A nanobody against a bacterial toxin

The surface that the nanobody covers on this bacterial toxin is built from several strands, the side of a helix and adjoining loops. It mixes hydrophobic side chains with charged ones, and its strands offer backbone groups for hydrogen bonding. Every structure and every outcome described here is computed, and none is measured.

The toxin: MPPPKIYNWNADKNQLLLKERGISFERIVFEISLGNELDVVLHPNQEKYPGQMISMVEVDGYICAVPFVETDSEIFLKTIIPSRKATKTYRSKS

The starting nanobody: QVQLQESGGGLVQAGGSLRLSCAASRSIDDFRYFNWYRQPPGMQRELVATISRAGSGSYADSVKGRFTISRDRARNTVYLQMNSLKPEDTGVYYCNAREYSPYLGTLLTYWGQGTQVTVSS

This is the structural model for those sequences.
């Protein structure tokens, strides 16, 4: 049985996101645990971004695109991108 | 404990089609997403298609327009329809799934054993 994977991220990036956007990776993981991940898609350019996927997470009525990669031991969250385009897309699917 | 079992691989001529199946031992609605990966001979495993819990499919550029990921909730099965197959599509195809696991505080990932696809010229 493979071991469970943990969420991880770059700590400096997390602090920057918190400072500049008021949102952290911990908040993203919390919202996912509450069922607020509305979709997951892969990055279409797998040659340039191998293994990269994008989680669409609702936070305070807004949709954040959260690119991530899965390794053998972790789910590594790359950044948090609040997105008007994604908000429009996923609001119509509610 | 969850089991994923792939089937549907085989030998096919270039230009042909195959449909792979990934049968889950539990409701597929319990999972965050399912992926299809492939491992070409002598190469690393690569992600080719994802279907989310919302039912949307997404694809790597190398297979877009040729492959379709889908699911049948009643049969707890995820499919990969592969059309216009090329010799470059040869490899072992793996299904994987990620569940939400509130008890562990972490994420669980399940892999199938793989099914061989060989595309001859």
């Amino acid at each position: 049985m493979p071991p469970p994977k943990i969420y991880n991220w770059n700590a400096d990036k997390n602090q920057l996101l918190l400072k500049e956007r008021g949102i952290s990776f911990e908040r993203i993981v919390f919202e996912i645990s509450l069922g607020n991940e509305l979709d997951v898609v892969l990055h279409p350019n797998q040659e340039k971004y191998p293994g990269q996927m994008i989680s669409m997470v609702e936070v305070d009525g807004y949709i954040c695109a959260v690119p991530f990669v899965e390794t053998d031991s972790e789910i590594f969250l790359k950044t948090i991108i609040p997105s008007r385009k994604a908000t429009k897309t996923y609001r119509s699917k509610s | 404990q969850v089991q994923l079992q792939e089937s549907g691989g085989g030998l096919v001529q270039a230009g042909g089609s195959l449909r792979l199946s990934c049968a889950a031992s539990r409701s597929i609605d319990d999972f965050r997403y399912f992926n299809w990966y492939r491992q070409p001979p002598g190469m690393q495993r690569e992600l080719v298609a994802t279907i989310s819990r919302a039912g949307s499919g997404s694809y790597a550029d190398s297979v877009k327009g040729r492959f379709t990921i889908s699911r049948d909730r009643a049969r707890n099965t995820v499919y990969l329809q592969m059309n216009s197959l090329k010799p470059e599509d040869t490899g072992v195809y793996y299904c994987n799934a990620r569940e939400y696991s509130p008890y562990l505080g972490t994420l669980l990932t399940y892999w199938g054993q793989g099914t061989q696809v060989t595309v001859s010229s």

Residues are numbered sequentially along each chain, not by an antibody scheme. At the start, the binder's CDR1 lies against toxin Y7, E37, V40, M53 and F68. CDR2 and nearby framework follow the toxin from D39 to Q46, while CDR3 reaches toxin P4, K5, I32, E70 and I75. All mutations are in the binder. Each mutant is made from the running best, initially the starting nanobody, and compared with it.

1. A54R is predicted to bind about as well as the starting design and is not kept. The CDR2 alanine only grazes toxin L38 and D39, whereas arginine lies against both and reaches toxin Y90. Meanwhile binder R98 loses toxin I75, and binder T109 loses its hydrogen bond to toxin E70. Gains and losses may cancel.

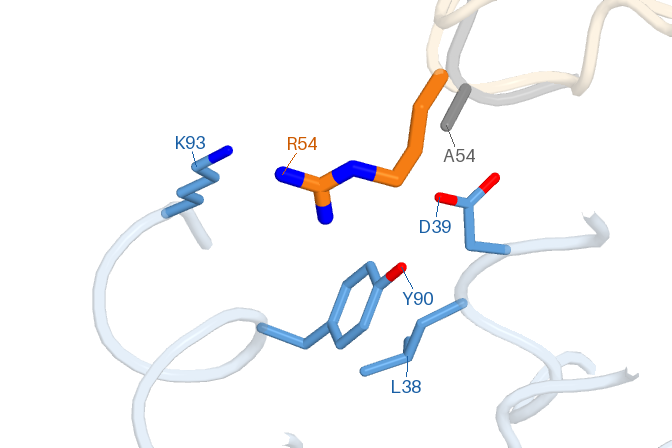
A54R beside toxin L38, D39 and Y90, with the old side chain in gray, the new one in orange and the toxin's residues in blue. Throughout, dashed lines are the polar contacts of just the one model drawn; the discussion ignores those that don't recur across predictions.

2. Y33G is predicted to bind far worse and is discarded. The CDR1 tyrosine covers a hydrophobic patch formed by toxin V40, M53 and F68. With glycine, the model cannot place the binder reliably. Removing the ring probably uncovers the patch and may also loosen the loop.

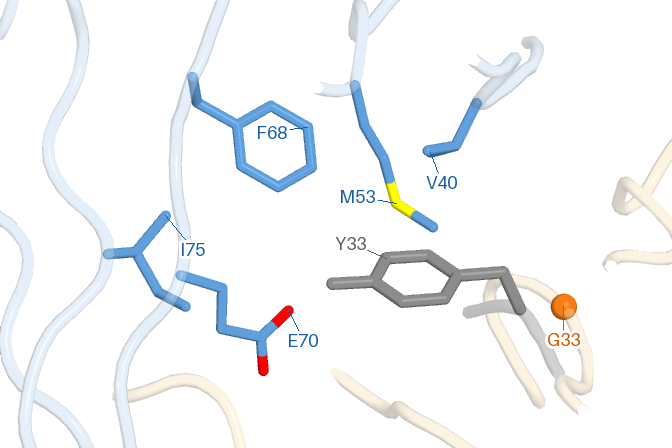
Y33G with toxin V40, M53 and F68.

3. With S52R, binding is far less likely by the model, so serine stays. This small CDR2 residue hydrogen-bonds to toxin D39. Arginine could in principle pair with that acid, but no dependable binding arrangement emerges. The space against the strand may be too tight for a long side chain.

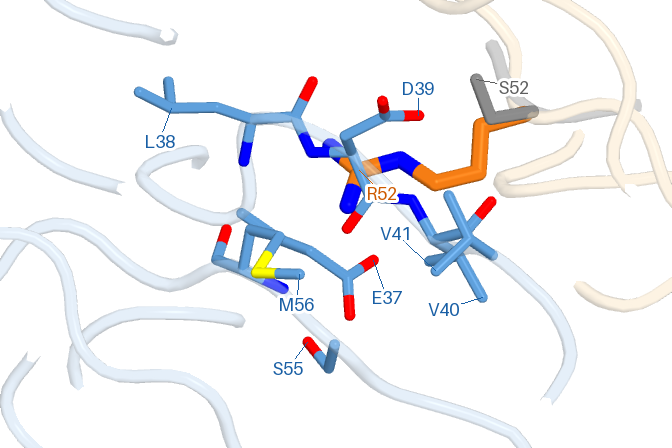
S52R, laid onto the earlier design's pose, near toxin L38, D39 and V40.

4. T50W/T106D is predicted to bind far worse, and neither mutation is kept. T50 in CDR2 rests against toxin L42 and M53, and T106 in CDR3 against toxin P4. The mutant's position on the toxin is uncertain. Tryptophan may crowd its site, or aspartate may be a poor neighbor for proline, but the effects cannot be separated.

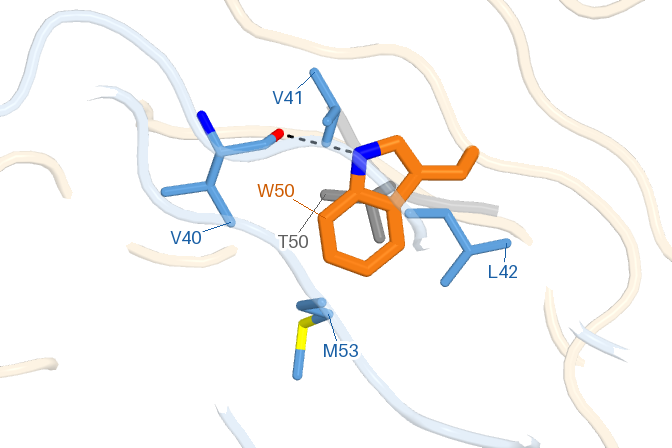
T50W with toxin V40, V41, L42 and M53.

5. Y100M/P102S is predicted to bind better and becomes the running best. In CDR3, Y100 touches toxin I32 and hydrogen-bonds to toxin E37, yet methionine makes no consistent contact, and neither does either residue at 102. Binder S52 fits closer to toxin D39, while binder R32 and R98 fit less closely to their acidic partners. These contacts do not explain the gain, and neither mutation can be credited alone.

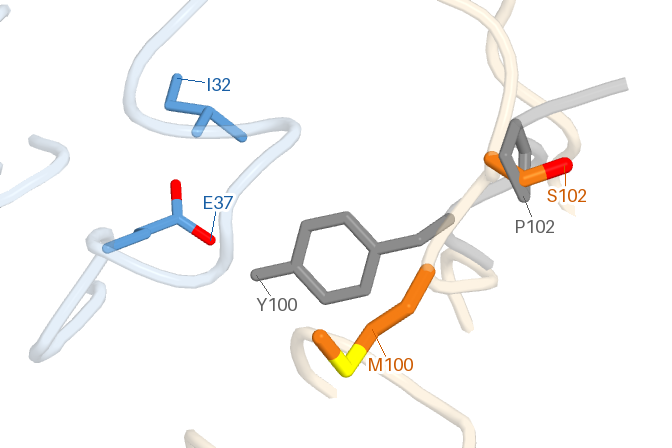
Y100M/P102S with toxin I32 and E37.

6. N35V is less likely to bind, by the model, and is dropped. The CDR1 asparagine lies against toxin M53, which valine scarcely reaches. Binder T50 gains toxin V41, but both it and binder L47 lose M53, and binder Y33 loses toxin F68. A more hydrophobic residue thus seems to disturb the fit around this hydrophobic patch.

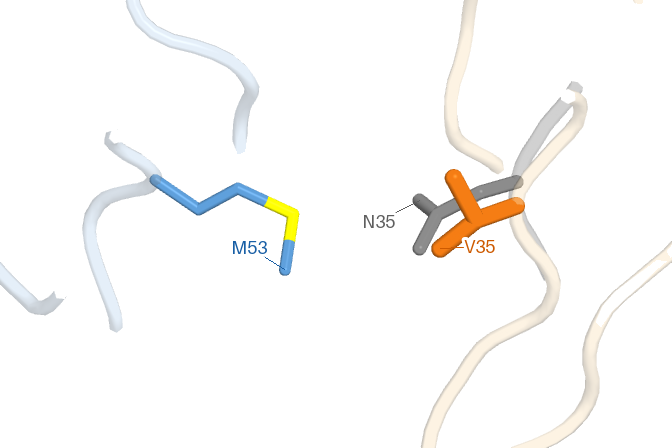
N35V with toxin M53.

7. For S58V/L104V the prediction is far worse binding, and the pair is rejected. S58 in CDR2 touches toxin V41 and hydrogen-bonds to the backbone of toxin L42, while L104 in CDR3 meets toxin V29. The model finds no trustworthy placement for the mutant. Valine lacks serine's hydroxyl and leucine's reach, so either loss could be responsible.

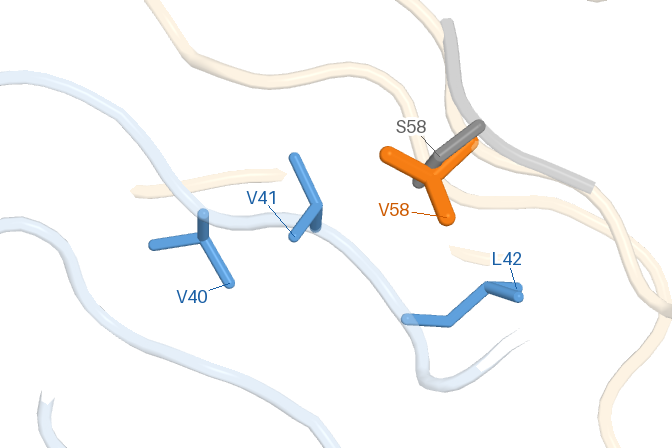
S58V, laid onto the earlier design's pose, with toxin V40, V41 and L42.

8. L107D is predicted to bind better and is carried forward. The CDR3 leucine makes a backbone-to-backbone hydrogen bond with toxin K5 and touches toxin Y7 and I75. Aspartate gives up I75, keeps the rest and adds a hydrogen bond to Y7. Binder M100 now settles against toxin Y7 and I32, and binder R32 also meets I32. A polar partner for the tyrosine, with closer packing nearby, plausibly explains the gain.

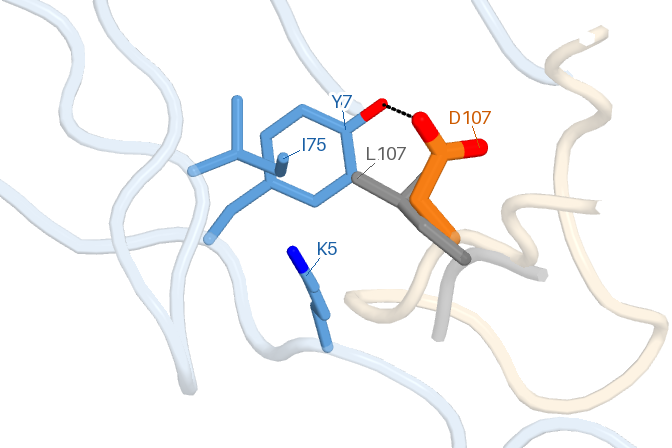
L107D with toxin K5, Y7 and I75.

9. N35Q is predicted to bind worse, so asparagine remains. Glutamine keeps the amide and is longer, yet makes only slight contact with toxin M53. Framework residue L47 of the binder loses toxin Q46, G51 and M53. New contacts from binder S58, M100 and W111 apparently cannot compensate. As with valine, the damage seems to spread to the neighbors.

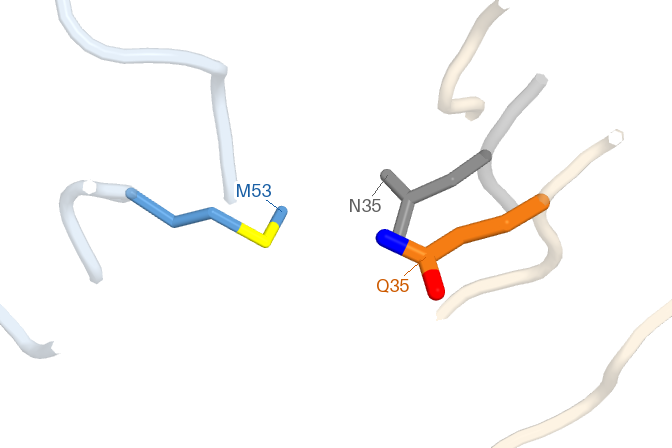
N35Q with toxin M53.

10. S56T leaves predicted binding essentially unchanged and is not adopted. In the running best, this CDR2 serine hardly meets toxin D39. Threonine lies against the acid and hydrogen-bonds to it, and binder R98 fits closer to toxin E70. The new bond may bring little because it replaces similar bonds to water.

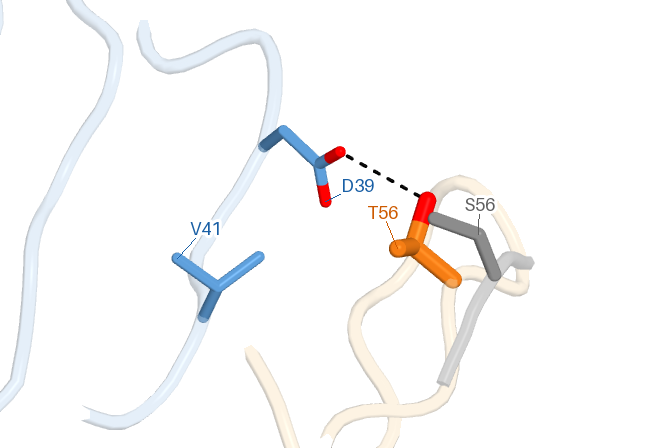
S56T with toxin D39 and V41.

11. R32Y is far less likely to bind, by the model, and is set aside. The CDR1 arginine hydrogen-bonds to toxin Y7, touches toxin I32 and forms a salt bridge with toxin E37. Tyrosine retains only I32. Binder R98 switches its salt bridge from toxin E70 to E37, binder Y33 hydrogen-bonds to E70, and binder T50 loses toxin M53. The rearrangement suggests that the charge at 32 helps hold the whole interface in register.

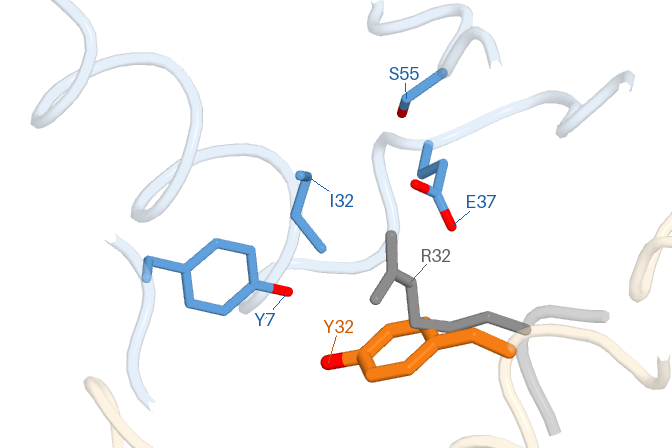
R32Y with toxin Y7, I32 and E37.

12. S52Y/S58L is predicted to bind far worse and goes no further. Binder S52 hydrogen-bonds to toxin D39 and touches V40, while binder S58 bonds to the toxin's L42 backbone. With both enlarged, the model settles on no reliable complex. Crowding along the strand would fit the earlier mutants at these positions, although the blame here cannot be divided.

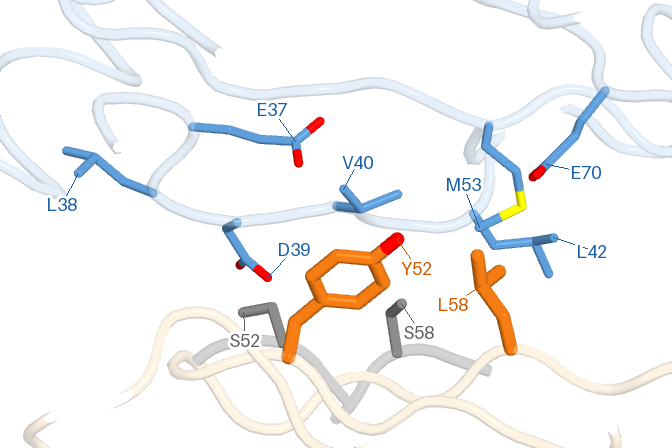
S52Y/S58L with toxin D39, V40 and L42.

13. With Y33I the nanobody is predicted to bind worse, and tyrosine is retained. Isoleucine still touches toxin V40 and M53 but does not reach F68, and binder N35 and T50 both lose M53. Hydrophobic character alone seems insufficient, perhaps because a branched chain cannot fill the space of a broad ring.

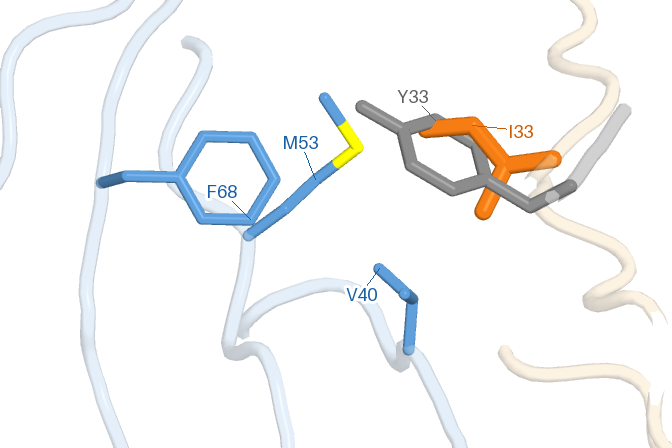
Y33I with toxin V40, M53 and F68.

14. Y33H is less likely to bind, by the model, and is not kept. Histidine holds toxin V40 and M53 but leaves F68, which binder R98 now touches. Binder N35 and T50 again lose M53. Together with glycine and isoleucine, this smaller, more polar ring suggests that the site prefers tyrosine's size and shape.

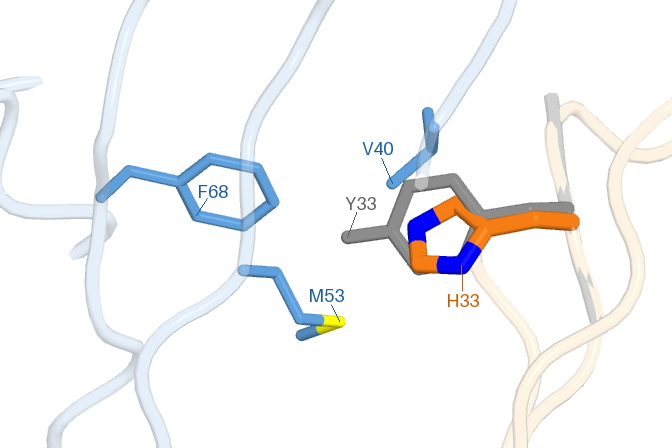
Y33H with toxin V40, M53 and F68.

15. T106I is predicted to bind worse, so threonine stays. In the running best it lies along toxin P4, K5 and I6, whereas isoleucine touches only P4. Binder M100 also loses toxin Y7, I32 and S33. The bulkier residue may lift CDR3 away from the strand and the helix together.

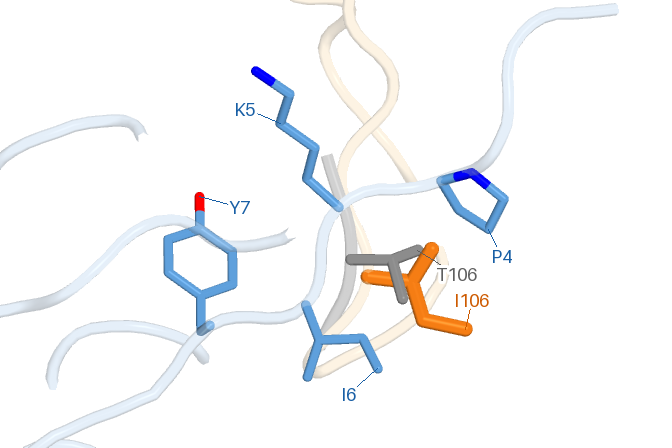
T106I with toxin P4, K5, I6 and Y7.

16. T109S is more likely to bind, by the model, and becomes the running best. The CDR3 threonine brushes toxin P2 and E70, and serine brushes only P2. Binder D107 moves near the like-charged toxin E70, and binder Y33, N35 and L47 lose toxin F68, M53 and G51, respectively. The contacts do not account for the improvement, though they suggest that those lost are not indispensable.

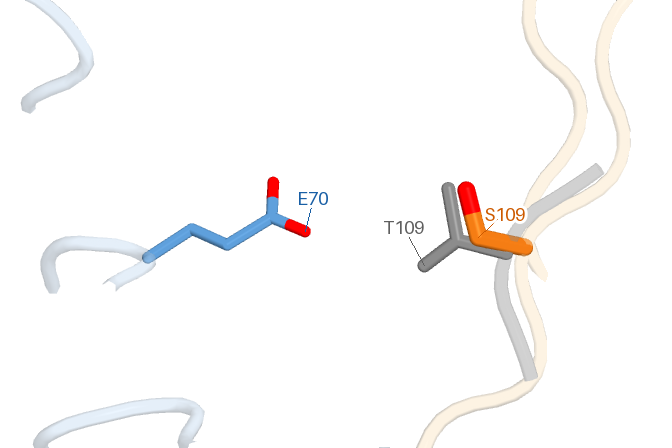
T109S with toxin E70.

17. N35Q, now made in the presence of S109, is predicted to bind far worse and is rejected. Here neither asparagine nor glutamine has much contact with toxin M53. Binder S56, S58 and D107 gain interactions, but binder L47 loses toxin Q46 and M53, and binder A60 loses Q46. Position 35 probably matters through the way it seats the framework.

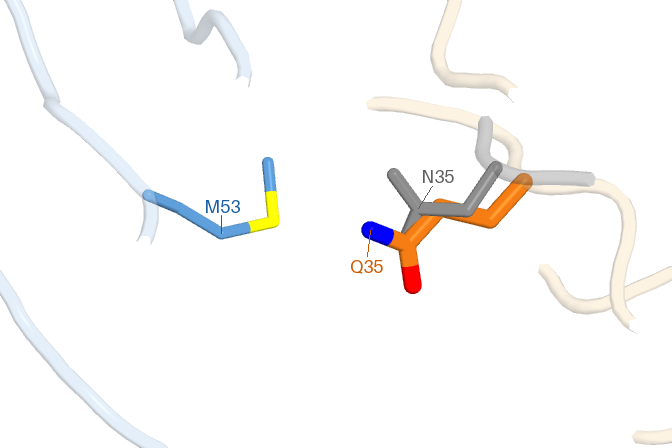
N35Q with toxin M53.

18. R98H is predicted to bind about equally well, and the running best stands. The CDR3 arginine's salt bridge with toxin E70 becomes a hydrogen bond from histidine. Binder T50, S52 and Y110 gain contact with toxin L42, V40 and P2, respectively. A polar partner for E70 appears sufficient, perhaps helped by these gains.

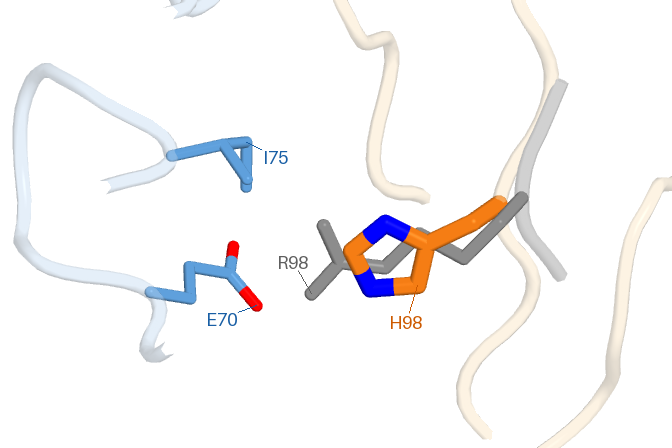
R98H with toxin E70 and I75.

The best design overall is mutant 16, which carries Y100M/P102S/L107D/T109S, all in CDR3. It is predicted to bind far better than the starting nanobody, and its interface is modelled with confidence.

Its sequence: QVQLQESGGGLVQAGGSLRLSCAASRSIDDFRYFNWYRQPPGMQRELVATISRAGSGSYADSVKGRFTISRDRARNTVYLQMNSLKPEDTGVYYCNAREMSSYLGTDLSYWGQGTQVTVSS

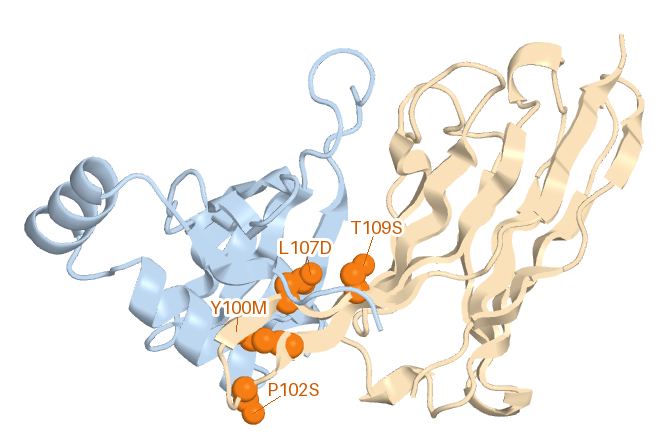
The final complex, with the toxin in pale blue, the binder in pale orange and the side chains that differ from the start as orange spheres.

For this toxin, the predictions favor a binder with arginine at 32 to pair with toxin E37 and hydrogen-bond to toxin Y7, and tyrosine at 33 to cover toxin V40 and M53. Asparagine is preferred at 35, apparently to keep binder L47 against M53, which binder T50 also touches. Along the toxin strand, small hydroxyl-bearing residues suit binder positions 52 and 58, bonding to toxin D39 and the L42 backbone, although 58 is never changed alone. Framework residues A60 and D61 extend the interface to toxin Q46 and P44.

In CDR3, the predictions favor threonine at 106 and aspartate at 107, which lie along the toxin's first strand with a backbone bond from D107 to toxin K5. Methionine at 100, introduced together with serine at 102, rests against toxin Y7, I32 and S33. Serine is preferred at 109 for reasons that remain unclear, and either arginine or histidine at 98 can engage toxin E70.

The changes to avoid, by the model, are losing the charge at binder position 32, shrinking 33, replacing 35 with valine or glutamine, and adding bulk at 52 or 106. Extra contact with toxin D39 from binder position 54 or 56 is tolerated but brings no predicted advantage.